A tryptophan, one residue from the end of the target chain, is the landmark of this site on a DUF3024 domain-containing protein from Aliivibrio. Around it lie acidic side chains, a proline-rich loop and small hydrophobic patches. The binder is a nanobody, numbered sequentially along its chain rather than by an antibody scheme. Every structure and binding outcome here is computed, and none has been measured.

Target sequence: MAFSEFELKRYGKVIEDFLVVHRPPIELRVQVDISYRIDGQSIEIFELRPVWNDPTKITECSIAKATYVKSKNEWKIYWMKSDFKWHSYEPVQSVKELSSFTETVAADEYSCFWG

Starting nanobody: EVQLVESGGGLVQAGGSLRLSCAASGSIGFIWLSRWYRQAPGKQRELVASIIWSGYTNYVDSVKGRFTISRDNAENTLYLQMNSLKPEDTAVYYCWDRILREGFNDYWGQGTQVTVSS

At the start, the binder's F30, W32 and W53 gather around the target's P24 and P25, while its R35 forms a salt bridge with target D108. Its CDR3 reaches target V32, R49 and the landmark W114. Each round makes replacements in the current lead, the best design so far, and is judged against it.

## Round 1: S50F+F104L

Per the model, S50F+F104L probably lowers affinity for the target. Beforehand, S50 in CDR2 only grazes target A107, and F104 in CDR3 rests against target V32 and R49. The variant yields no reliable pose. Crowding at 50 or the loss of a flat ring at 104 could be responsible, but the pair cannot be separated. Both are dropped.

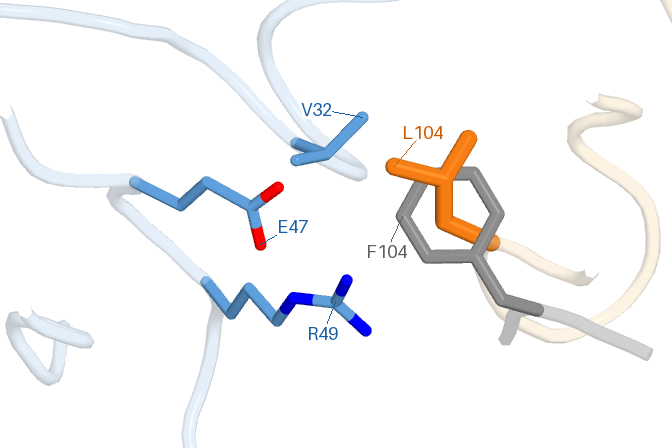
F104L beside target V32, E47 and R49, with the old side chain in gray, the new one in orange and target residues in blue. Here and below, any dashes link polar atoms that lie close in one sampled model; the description keeps to bonds found in a majority of the models.

## Round 2: N58H

In our computational screen, N58H is predicted to strengthen binding greatly. In CDR2, asparagine lies against target A107 and E109; histidine keeps the A107 contact and hydrogen-bonds to E109. A ring that can donate a hydrogen bond plausibly suits this alanine and carboxylate pairing. Elsewhere, the binder's W32 and W53 gain hydrogen bonds to the backbone of target H22 and R23, although W53 and F104 give up some packing. This variant becomes the current lead.

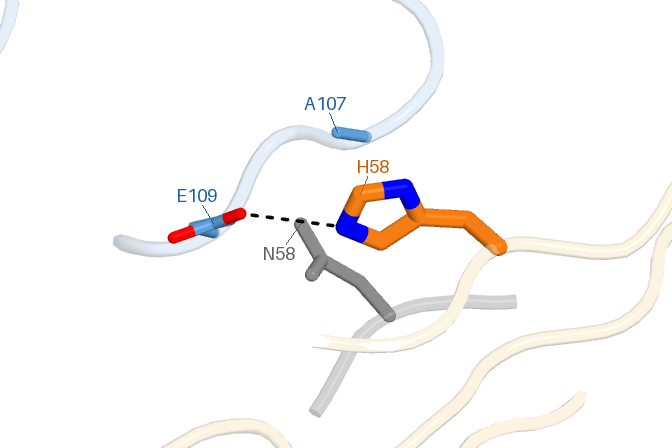
N58H beside target A107 and E109.

## Round 3: R35Q

Now, when it comes to R35Q, predicted binding gets much worse. R35 in CDR1 holds the salt bridge to target D108, and with glutamine the complex has no dependable pose. Glutamine is polar but shorter and neutral, which suggests that the site needs arginine's charge or reach. R35 stays.

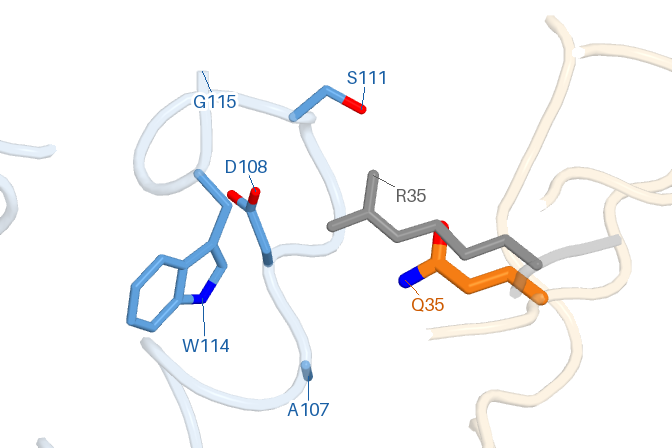
R35Q with target A107, D108, S111, W114 and G115.

## Round 4: W53V

Think of W53V as a large downgrade to predicted binding. W53 in CDR2 covers target P24 and P25 and hydrogen-bonds to the backbone of R23. With valine, no convincing complex emerges. Prolines stack well against aromatic faces, and a small branched side chain probably cannot supply that surface. W53 is retained.

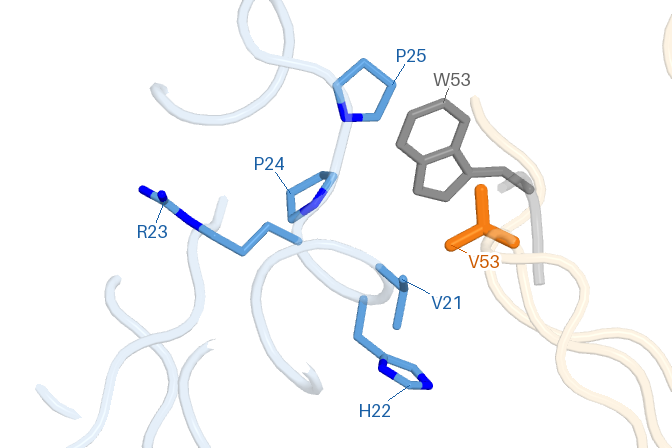
W53V against the target stretch from V21 to P25.

## Round 5: R98N

With R98N, the binder is expected to bind less tightly. R98 in CDR3 leans on target W114 and hydrogen-bonds to its backbone, whereas asparagine only brushes W114 and G115, probably because it is too short. New contacts appear elsewhere, but the binder's H58 loses its bond to target E109 and W32 leaves target P24. The lead is unchanged.

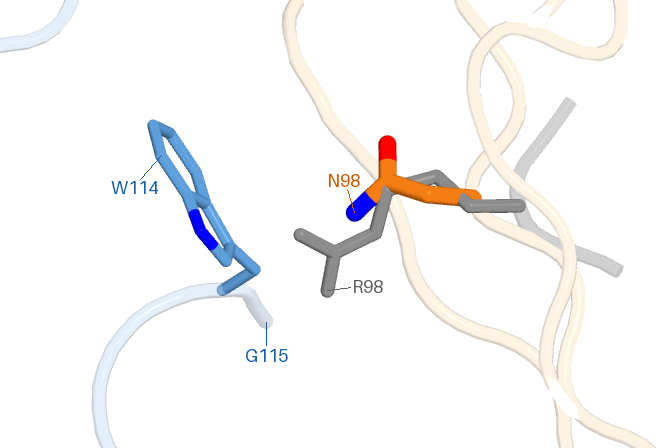
R98N near target W114 and G115.

## Round 6: W53V+R101N

Per the model, W53V+R101N probably lowers affinity sharply. The variant removes the tryptophan from the target's prolines and changes R101, a CDR3 residue that just skims target Q31. Again no reliable pose results. W53V alone has a similar effect, so all we learn about R101N is that it offers no rescue. Neither is kept.

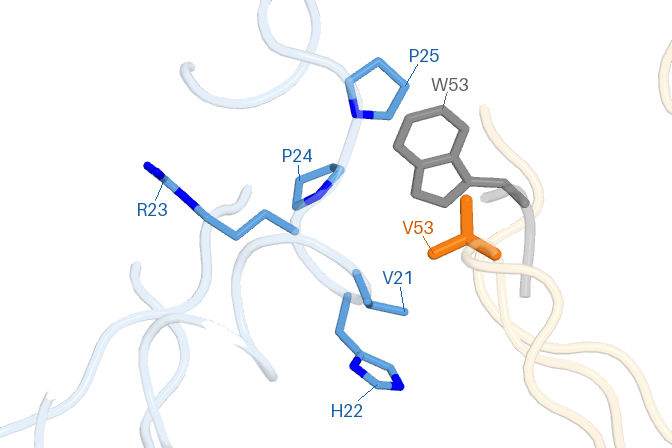
W53V with target V21, H22, R23, P24 and P25.

## Round 7: S54T

In our computational screen, S54T is predicted to strengthen binding substantially. Both side chains at this CDR2 position sit against target V21, with a hydrogen bond to its backbone, so the local contacts do not explain the gain. Threonine's extra methyl group may steady the loop or fit the valine more snugly. Farther off, the binder's R35 gains a bond to the backbone of target G115, and H58 settles against target E109. T54 joins the current lead.

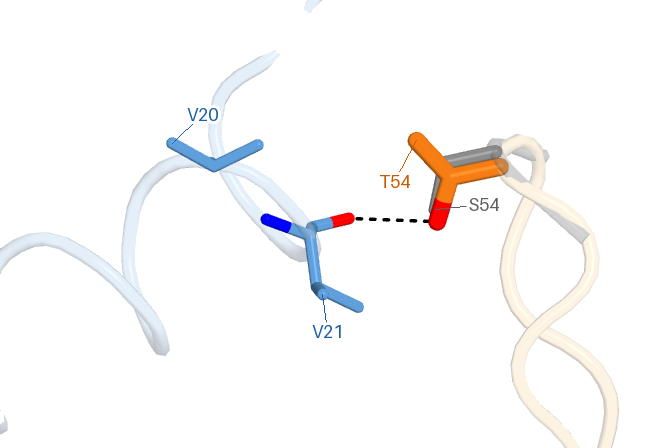
S54T beside target V20 and V21.

## Round 8: T54S+R101H

Now, when it comes to T54S+R101H, predicted binding gets far worse. Serine keeps threonine's contacts with target V21, and histidine at 101 stays as marginal to target Q31 as arginine. The binder's W32 loses its packing against target H22. Undoing the previous round's gain could account for the drop, though R101H may contribute. The lead keeps T54 and R101.

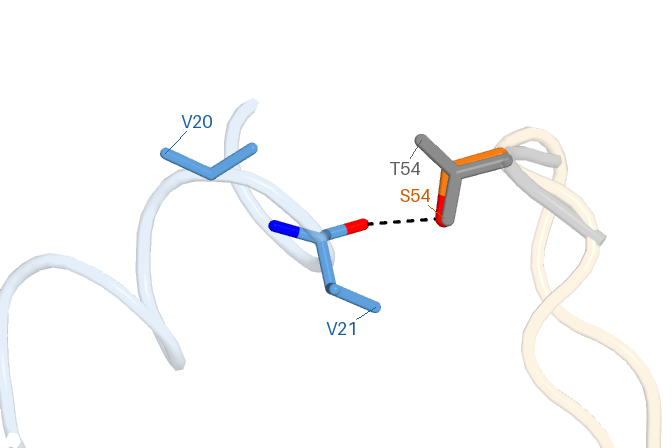
T54S beside target V20 and V21.

## Round 9: Y59N+R98N

Think of Y59N+R98N as a major downgrade to modelled binding. Position 59 in CDR2 loses its faint touch on target E109, and position 98 loses its bond to the backbone of target W114. The binder's R35 also lets go of target G115. R98N is unfavorable alone in an earlier lead, making it the likelier cause, but the share of Y59N is unknown. Both are discarded.

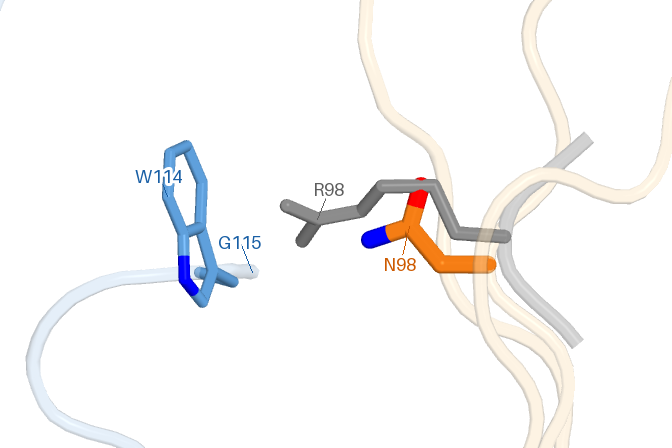
R98N with target W114 and G115.

## Round 10: Y56K+D106I

With Y56K+D106I, the binder is expected to bind more tightly. Lysine in CDR2 lies against target V21, as tyrosine does. In CDR3, D106 has no lasting target contact, while isoleucine packs against G115. The binder's R98 also gains a salt bridge to target E47, at the price of approaching the like-charged R49.

Both replacements make the binder more positive, which may suit the site's acidic residues, and isoleucine adds nonpolar surface. Neither can be credited alone, and both enter the current lead.

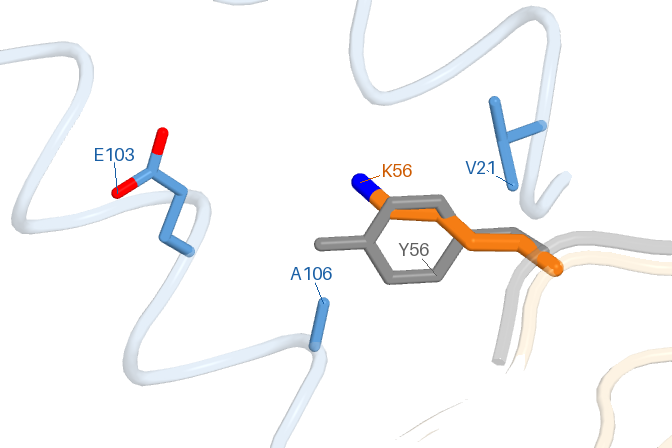
Y56K with target V21, E103 and A106.

## Round 11: R98E

Per the model, R98E probably lowers affinity a great deal. Arginine now links target E47 with the backbone of W114, and glutamate leaves no trustworthy pose. A negative charge might seem attractive beside target R49, but it would repel E47 and cannot donate a hydrogen bond. Together with R98N, this points to a need for a long, positive donor. R98 stays.

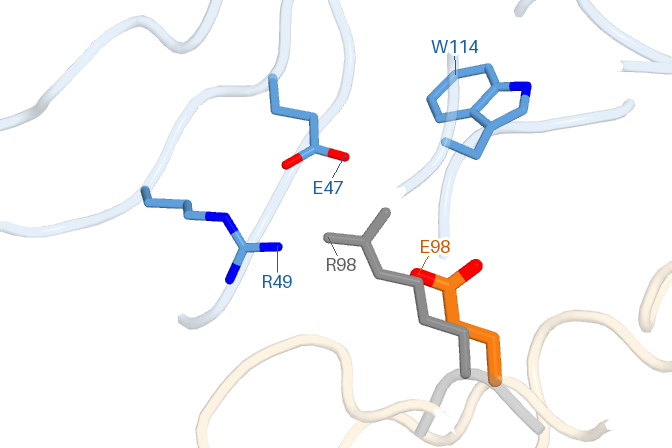
R98E among target E47, R49 and W114.

## Round 12: H58N+F104W

In our computational screen, H58N+F104W is predicted to leave binding about unchanged. Asparagine keeps target A107 but loses E109. Tryptophan at 104 still covers target V32 and R49, though no longer E47. Given round 2, reverting H58 should cost something. Tryptophan may compensate, or H58 may matter less in this lead; the contacts do not settle it. The lead stands.

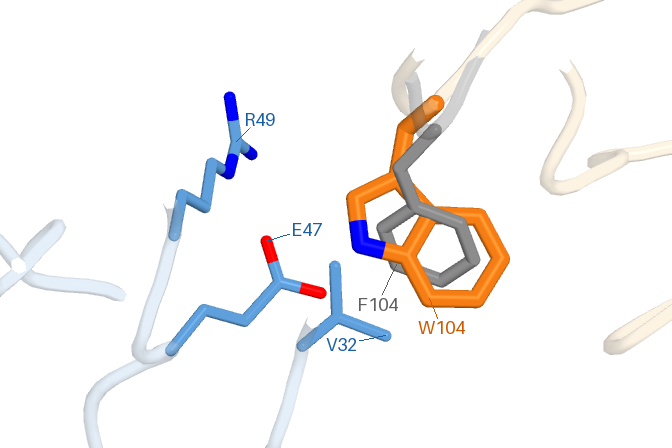
F104W with target V32, E47 and R49.

## Round 13: F30L

Now, when it comes to F30L, predicted binding stays roughly where it is. Leucine in CDR1 meets target P25 and L28 just as phenylalanine does, while minor contacts shift elsewhere. This patch appears to need hydrophobic bulk more than an aromatic ring. With no clear gain, F30 remains.

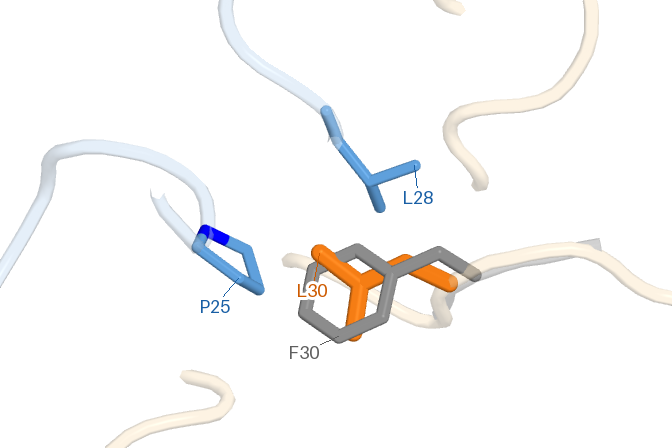
F30L against target P25 and L28.

## Round 14: R35I

Think of R35I as a steep downgrade to predicted binding. Arginine pairs with target D108 and bonds to the backbone of G115; isoleucine makes no sustained contact with the target. Polar and nonpolar substitutes have now both fared badly, supporting the inference that a long cation is needed here. R35 is kept.

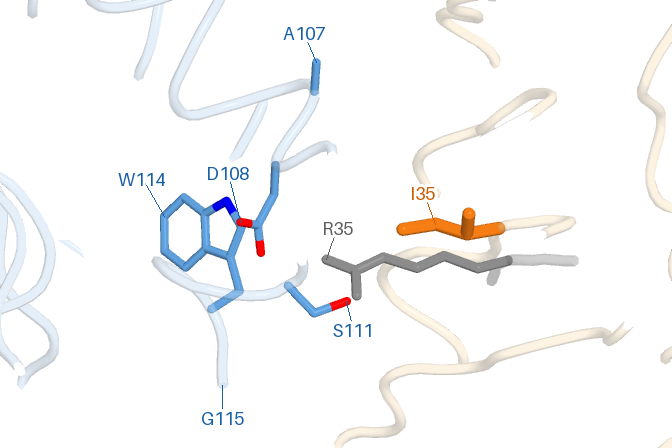
R35I with target A107, D108, S111, W114 and G115.

## Round 15: Y59W

With Y59W, the binder is expected to bind about as tightly. Either ring makes only glancing contact with target E109, and nothing else changes. Extra bulk seems to have little to engage at this edge of the interface, so Y59 stays.

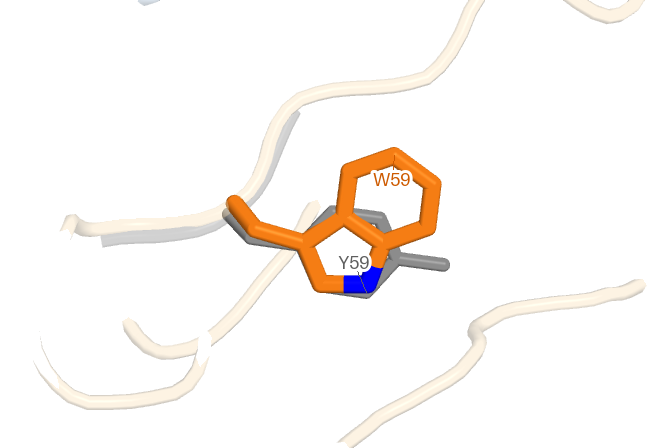
Y59W, with no target residue close enough to be drawn.

## Round 16: I52H

Per the model, I52H probably lowers affinity severely. Like isoleucine, histidine at this CDR2 position rests against target H22, and it adds a hydrogen bond to the backbone of V21. However, the binder's T54 loses its own bond to that residue. The new donor may displace a better-placed one, so an added hydrogen bond need not be a net gain. I52 remains.

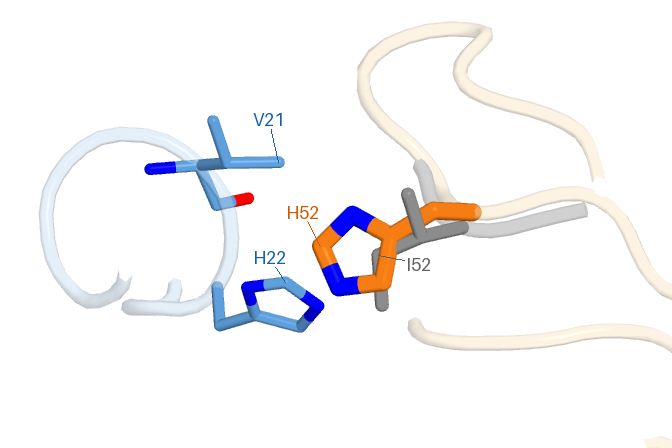
I52H beside target V21 and H22.

## The resulting design

The best design is the lead from round 10, carrying S54T+Y56K+N58H+D106I. It has a confidently modelled interface and is predicted to bind far better than the starting nanobody.

Final sequence: EVQLVESGGGLVQAGGSLRLSCAASGSIGFIWLSRWYRQAPGKQRELVASIIWTGKTHYVDSVKGRFTISRDNAENTLYLQMNSLKPEDTAVYYCWDRILREGFNIYWGQGTQVTVSS

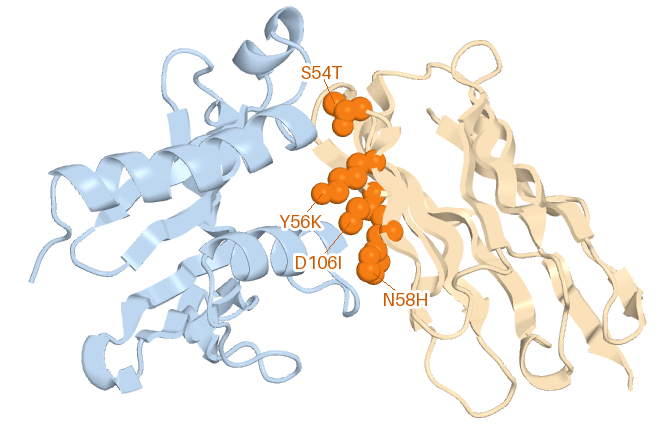
The final complex, with the target in pale blue, the binder in pale orange and the side chains that differ from the start as orange spheres.

## What this target wants

The predictions favor long, positive side chains at binder positions 35 and 98, where arginines pair with target D108 and E47 and bond to the backbone at G115 and W114. They also favor a broad aromatic at 53 over the target's prolines, with nonpolar I52 and threonine at 54 along target V21 and H22.

Histidine at 58 is favored beside target E109, though its advantage is not evident when reverted alongside F104W. K56 and I106 are supported only as a pair. Position 30 accepts either hydrophobic residue tried, 59 accepts either aromatic, and 104 appears comfortable with an aromatic over target V32 and R49.

The predictions argue against shortening or neutralizing either anchoring arginine, reversing the charge at 98, shrinking W53, or placing a competing hydrogen-bond donor at 52.